Mutations in a nanobody designed against a DUF596 domain-containing protein

The target is a DUF596 domain-containing protein from Moraxella cuniculi.

Target sequence: MIQISDELKQEIYDSAKNLWFSALFDHISGYIPEISFEDQKTLFFQLTKDALDDGLIKFDVPYIEGVPFERRVWEAPTEEIIQYLKDSFPKEATDGLDDDVNLYFYISAPPVMWRQDDGSYYGS

Starting nanobody, numbered sequentially along the chain: QVQLQESGGGLVQAGGSLRLSCAASGNIFSIFRAGWYRQAPGKEREFVASIFYLGSTKYADSVKGRFTISRDNAKNTVYLQMNSLKPEDTAVYYCAVKVLLAGGGGMILLYWGQGTQVTVSS

Structure prediction before any mutation:
């Protein structure tokens, strides 16, 4: 568990809102430039879990081999979603500009949707 | 479609300076994050410097104090000012740019330059 102030946490969410999921990851190192890559990953999953628990974000259902593709909200428990995201994350990456990290966010990670003021969810 | 154009490399004597440029063109709302990497013969590619769109920068210890990364948002161009160059700085330098695409619904994509040779003679 990595501790950051509530103010920094909120700034990270506000800055990443309505961008692709990778923006959440990148804003961590952007606000904390000396953070190690391993700590960046830890904080990323911590913030993602908190955002799911708080209703700030939702995800589309990820593509699963052998299952027909659907663009619909992923209704799984938070812990199942977080475990998928962790398992899919490239194990050998050491840097946020790594090609495998880029592919993870572009292909493997399901699209994120951000909660709007009217309670609807916006996602690309 | 985004293209990167790198320039500014060459041959320089130790102690000299070079300025590398990486200009992005195409369907660009902004440069979200940019960096420079280098690869010397027989070695792994290594991080040199990066700049985040909010202004924070990071440098490898081996270049800190000698290299400065900067950007010109109006030109979608990232610069690496390399001062006090040493023979061990000899490498092919690659820019890497994460671009927030215009009209892409928040899409951020990574592009790599083709590389620019920097050779520092003793």

All structures and binding outcomes here are computed predictions, and none has been measured.

Variant 1. The starting nanobody is the first template, meaning the best design so far, on which each variant is built and against which it is judged. R33I replaces a CDR1 arginine that hydrogen-bonds to target S29 and the backbone of D26 and rests against L97. The likely effect is that binding gets stronger. I33 gives up the hydrogen bonds and lies against target D26 and L97, suggesting that a compact nonpolar side chain suits this spot better than a long, charged one. R33I enters the template.

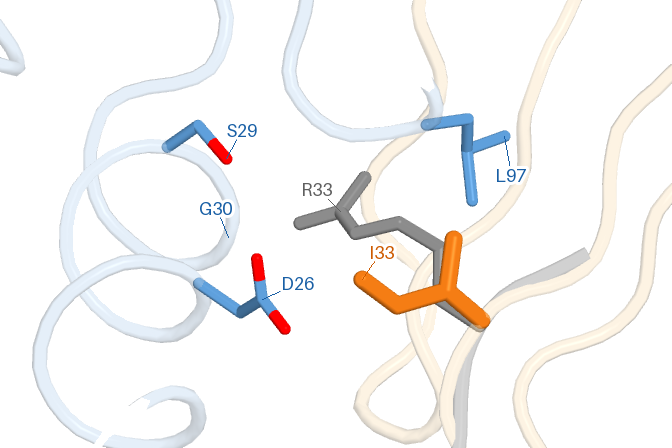
R33I beside target D26, S29 and L97, with the old side chain in gray, the new one in orange and target residues in blue. The close-ups each come from a single predicted structure, whose polar contacts are dashed; the description keeps to bonds found in a majority of the models.

Variant 2. T57S alters a CDR2 residue that only grazes target P33. K98R alters a CDR3 lysine that forms a salt bridge with target D26, hydrogen-bonds to the G96 backbone and touches L97. Scoring the pair suggests much poorer binding, and no reliable complex emerges. Arginine keeps the charge, but its broader tip may not fit where lysine does, although T57S could also contribute. The template is unchanged.

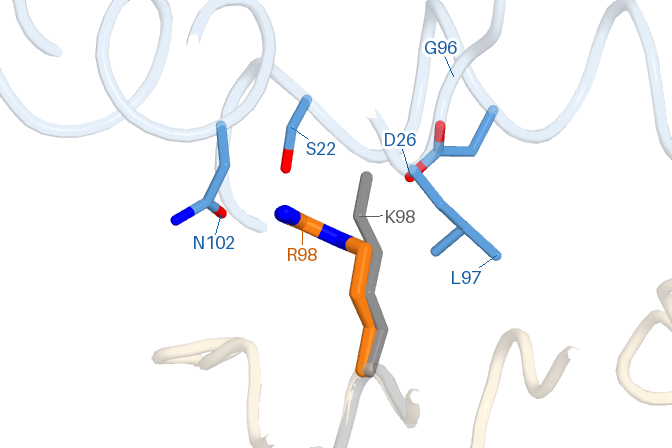
K98R overlaid on the template's pose, with target D26, G96 and L97.

Variant 3. S56G removes a CDR2 side chain that hydrogen-bonds to the backbone of target G30 and sits against P33. The change decreases predicted affinity. G56 only brushes those residues, so the lost contacts, perhaps with a more flexible loop, probably explain the decline. S56 stays.

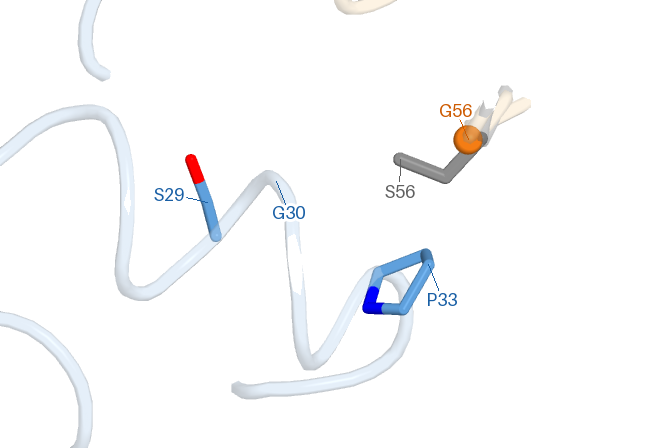
S56G near target S29, G30 and P33.

Variant 4. K58L changes a CDR2 lysine lying against target P33, and L110F enlarges a CDR3 leucine that contacts target L97 and N102. The likely effect is that binding gets far weaker. The model cannot place this nanobody with confidence. Crowding by the phenyl ring and the loss of a positive charge near an acidic surface are both possible causes, and neither mutation is kept.

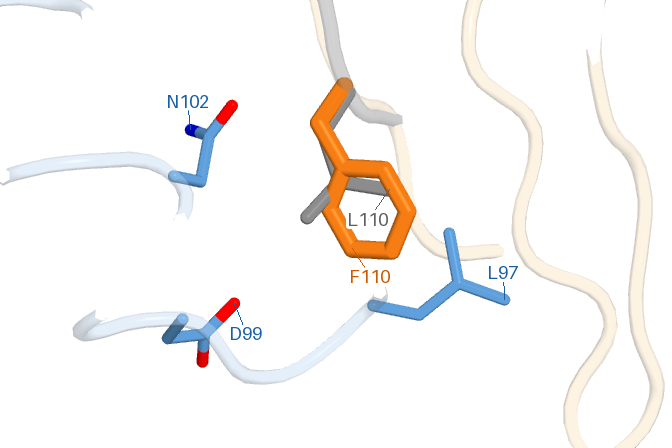
L110F overlaid on the template's pose, with target L97, D99 and N102.

Variant 5. K98N shortens and neutralizes the lysine that engages target D26, G96 and L97, while L100M replaces a CDR3 leucine at the edge of target L19. Scoring suggests much poorer binding, with no dependable pose. Asparagine cannot form the salt bridge to target D26. Together with variant 2, this points to a need for lysine at binder position 98, though neither variant changes it alone. Both mutations are dropped.

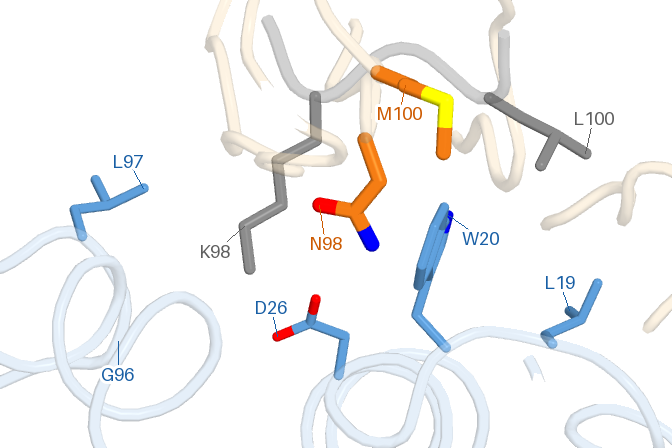
K98N and L100M with target L19, W20, D26, G96 and L97.

Variant 6. F52H and K58R both lie in CDR2, where F52 rests on target D26, H27 and G30, and K58 on target P33. Together they increase predicted affinity. H52 hydrogen-bonds to the backbone of target D26 and still touches G30. R58 forms a salt bridge with target D95 and hydrogen-bonds to Q40 and the I35 backbone. Binder Y37 trades target D95 for hydrogen bonds with L97 and D98, while binder S56 loses its bond to target G30. The richer polar network plausibly accounts for the gain, and both mutations join the template.

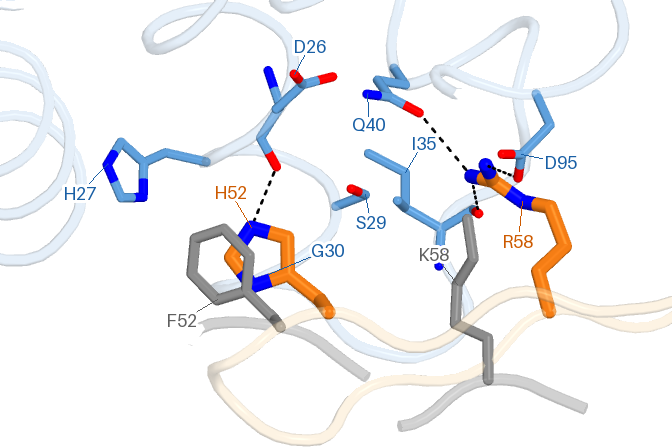
F52H and K58R with target D26, G30, I35, Q40 and D95.

Variant 7. R58K reverts the arginine that links target I35, Q40 and D95, leaving binder H52 in place. The likely effect is that binding gets weaker. K58 keeps only the bond to the target I35 backbone. Binder S50 loses its bond to target D95, and binder Y37 shifts back toward that aspartate. Charge alone thus seems insufficient, probably because the guanidinium group can reach several partners at once. R58 is retained.

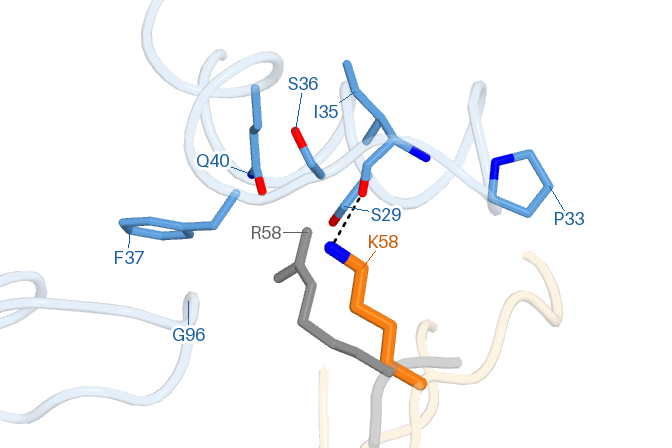
R58K with target I35, F37 and Q40.

Variant 8. F32E replaces a CDR1 phenylalanine lying on target A23, D26 and H27, and G105P replaces a CDR3 glycine that skims target N18, W20 and Y122. Scoring the pair suggests better binding. E32 hydrogen-bonds to target H27, while P105 rests against target S124 and bonds to it through the backbone. Binder I33 gains contact with target G96, and binder H52 moves from target D26 and G30 to S29. Proline may steady the loop and glutamate may complement the histidine, but their contributions cannot be separated. Both are carried forward.

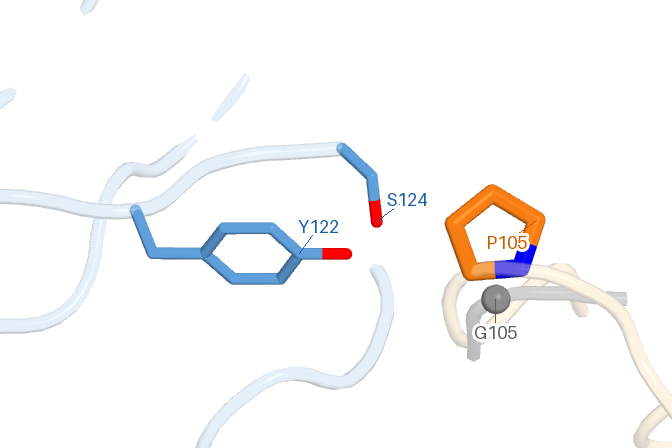
G105P with target Y122 and S124.

Variant 9. M107R and I108L change neighboring CDR3 residues, which contact target W20 and A23, respectively. The double change sharply decreases predicted affinity and leaves the pose uncertain. Either the added charge beside the tryptophan or the altered branching against the alanine could disturb this nonpolar patch. The template stays as it is.

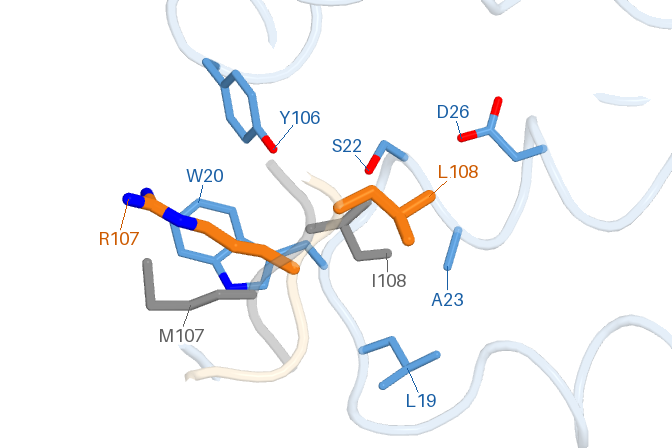
M107R and I108L with target L19, W20, A23 and D26.

Variant 10. L54R puts a charge on a CDR2 residue that lies against target G30 and Y31. It is paired with L110F, at a leucine now touching target D99 and N102. The likely effect is that binding gets far weaker, and no credible complex is obtained. L110F is shared with variant 4, which makes the bulky ring a suspect, but L54R is not cleared. Neither is adopted.

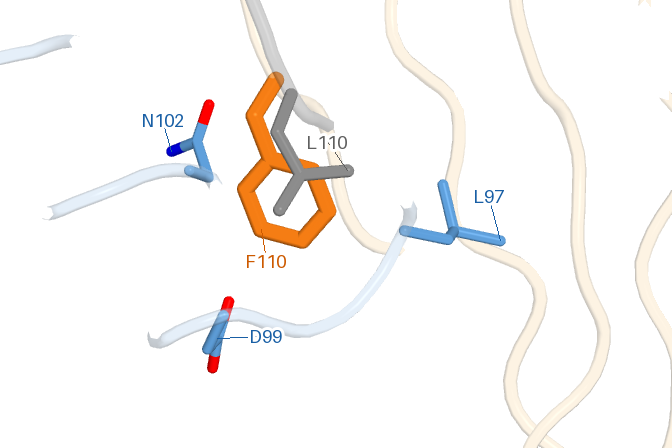
L110F overlaid on the template's pose, with target L97, D99 and N102.

Variant 11. L100T shortens the CDR3 leucine that now rests on target L19. Scoring suggests poorer binding. T100 makes no consistent contact with the target, and a new contact between binder I108 and target W20 does not compensate. Threonine is probably too short and polar to cover the target leucine, so L100 is kept.

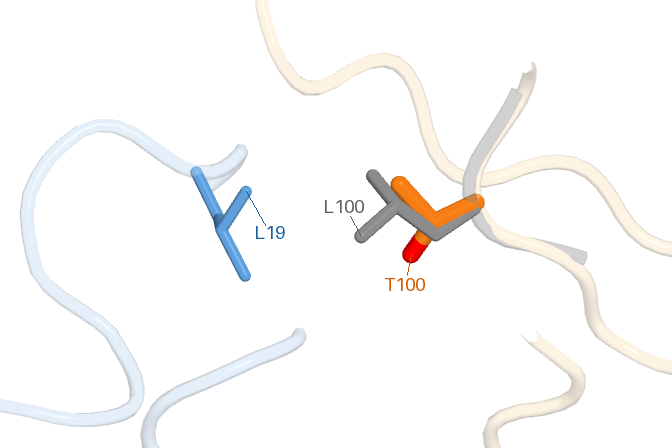
L100T with target L19.

Variant 12. I33F enlarges the residue lying against target D26, G96 and L97, and P105Q replaces the proline that engages target S124. These changes greatly decrease predicted affinity. F33 keeps target G96 and L97 but loses D26, while Q105 leaves target S124 and only skims N18, W20 and Y122. Binder H52 also loses target S29, and binder S50 loses target D95. The ring may displace its neighbors, or the loop may loosen without proline. The template keeps I33 and P105.

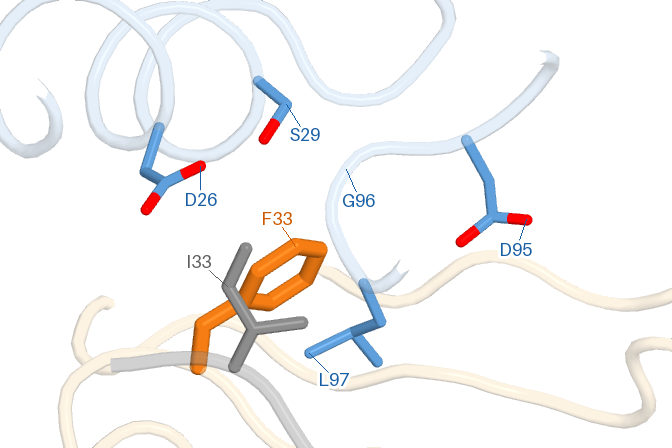
I33F with target D26, S29, D95, G96 and L97.

Variant 13. I108N introduces an amide in place of the isoleucine that covers target A23. The likely effect is that binding gets much weaker. N108 hydrogen-bonds to target D26 and, through its backbone, to target Y106. However, the A23 contact disappears, and binder A96, L100 and L109 lose target L97, L19 and W20, respectively. The new hydrogen bonds apparently cannot replace nonpolar packing across CDR3. I108 stays.

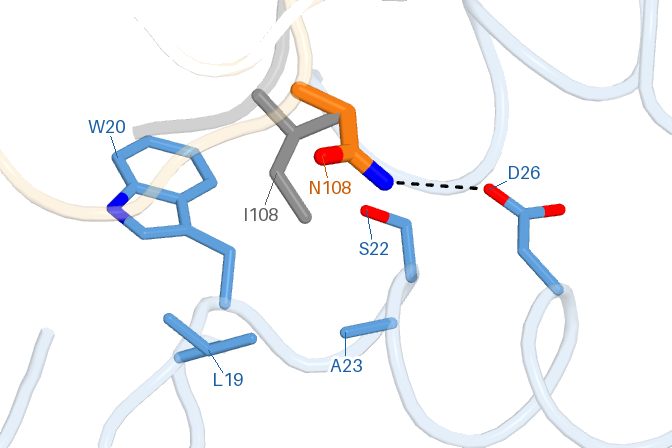
I108N with target L19, W20, A23 and D26.

Variant 14. M107R alone replaces the methionine lying on target W20. Scoring suggests essentially unchanged binding. R107 also lies on the tryptophan, presumably because either long side chain can cover the ring. This implicates I108L, alone or in combination, in the result of variant 9. The template keeps M107.

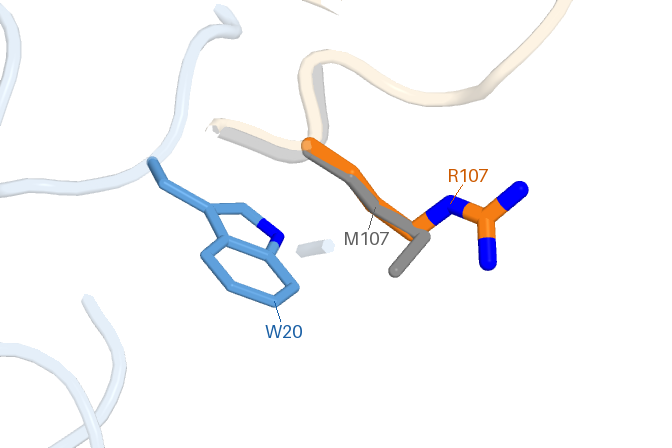
M107R with target W20.

Variant 15. Y53H shrinks a CDR2 tyrosine that spans target H27, G30 and Y31, and L110P replaces the leucine against target D99 and N102. The two changes greatly decrease predicted affinity. H53 scarcely reaches target H27, and P110 retains only target N102. Binder I33, H52 and R58 also lose contacts. Both new residues cover less surface, and proline may distort the backbone, so either could be responsible. Neither is kept.

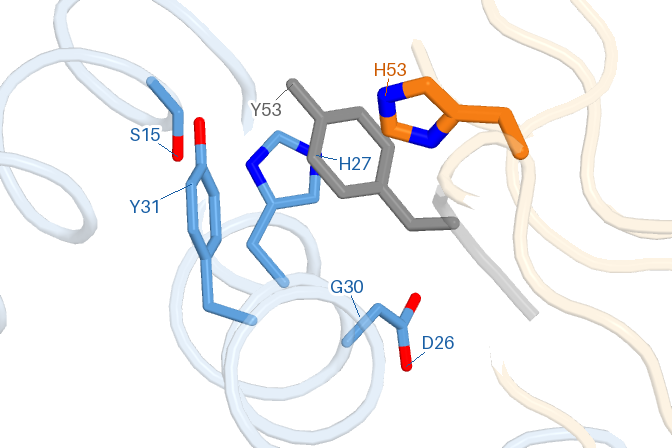
Y53H with target H27, G30 and Y31.

Variant 16. I31V trims a CDR1 residue that has no consistent contact with the target. The likely effect is that binding gets neither stronger nor weaker. V31 also makes no lasting contact, which fits a position outside the interface. The template is unchanged.

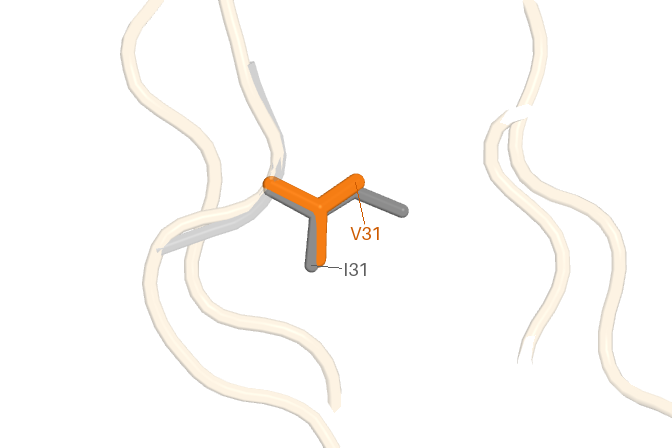
I31V, with no target residue close enough to be drawn.

The best design is variant 8, which carries F32E, R33I, F52H, K58R and G105P. Its interface is modelled with confidence, and it is predicted to bind far better than the starting nanobody.

Final sequence: QVQLQESGGGLVQAGGSLRLSCAASGNIFSIEIAGWYRQAPGKEREFVASIHYLGSTRYADSVKGRFTISRDNAKNTVYLQMNSLKPEDTAVYYCAVKVLLAGGPGMILLYWGQGTQVTVSS

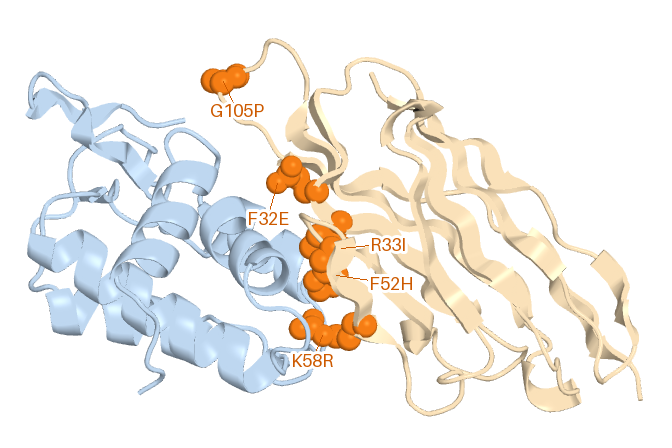
The final complex, with the target in pale blue, the nanobody in pale orange and side chains that differ from the start as orange spheres.

Against this target, the predictions favor precise polar contacts flanked by close nonpolar packing. The best-supported choices in the binder are isoleucine at 33 against target D26, G96 and L97, arginine at 58 reaching target D95, Q40 and I35, serine at 56 beside target P33, leucine at 100 on target L19, and isoleucine at 108 on target A23. Binder position 107 accepts methionine or arginine over target W20, and position 31 tolerates valine.

Support for other binder residues comes only from paired mutations. These favor K98 for the salt bridge to target D26, L110 against target D99 and N102, and Y53 and L54 over target G30 and Y31. They also favor E32, H52 and P105, which hydrogen-bond to target H27, S29 and S124, respectively. The unmutated binder residues Y37, S50 and W112 add hydrogen bonds to target D98, D95 and D99.

The predictions argue against glycine at binder position 56 and short polar residues at 100 or 108 and, less firmly, against aromatic bulk at 33 or 110 and any replacement of K98. Even conservative swaps call for caution, since lysine for arginine at 58 weakens modelled binding, and leucine for isoleucine at 108 probably does too.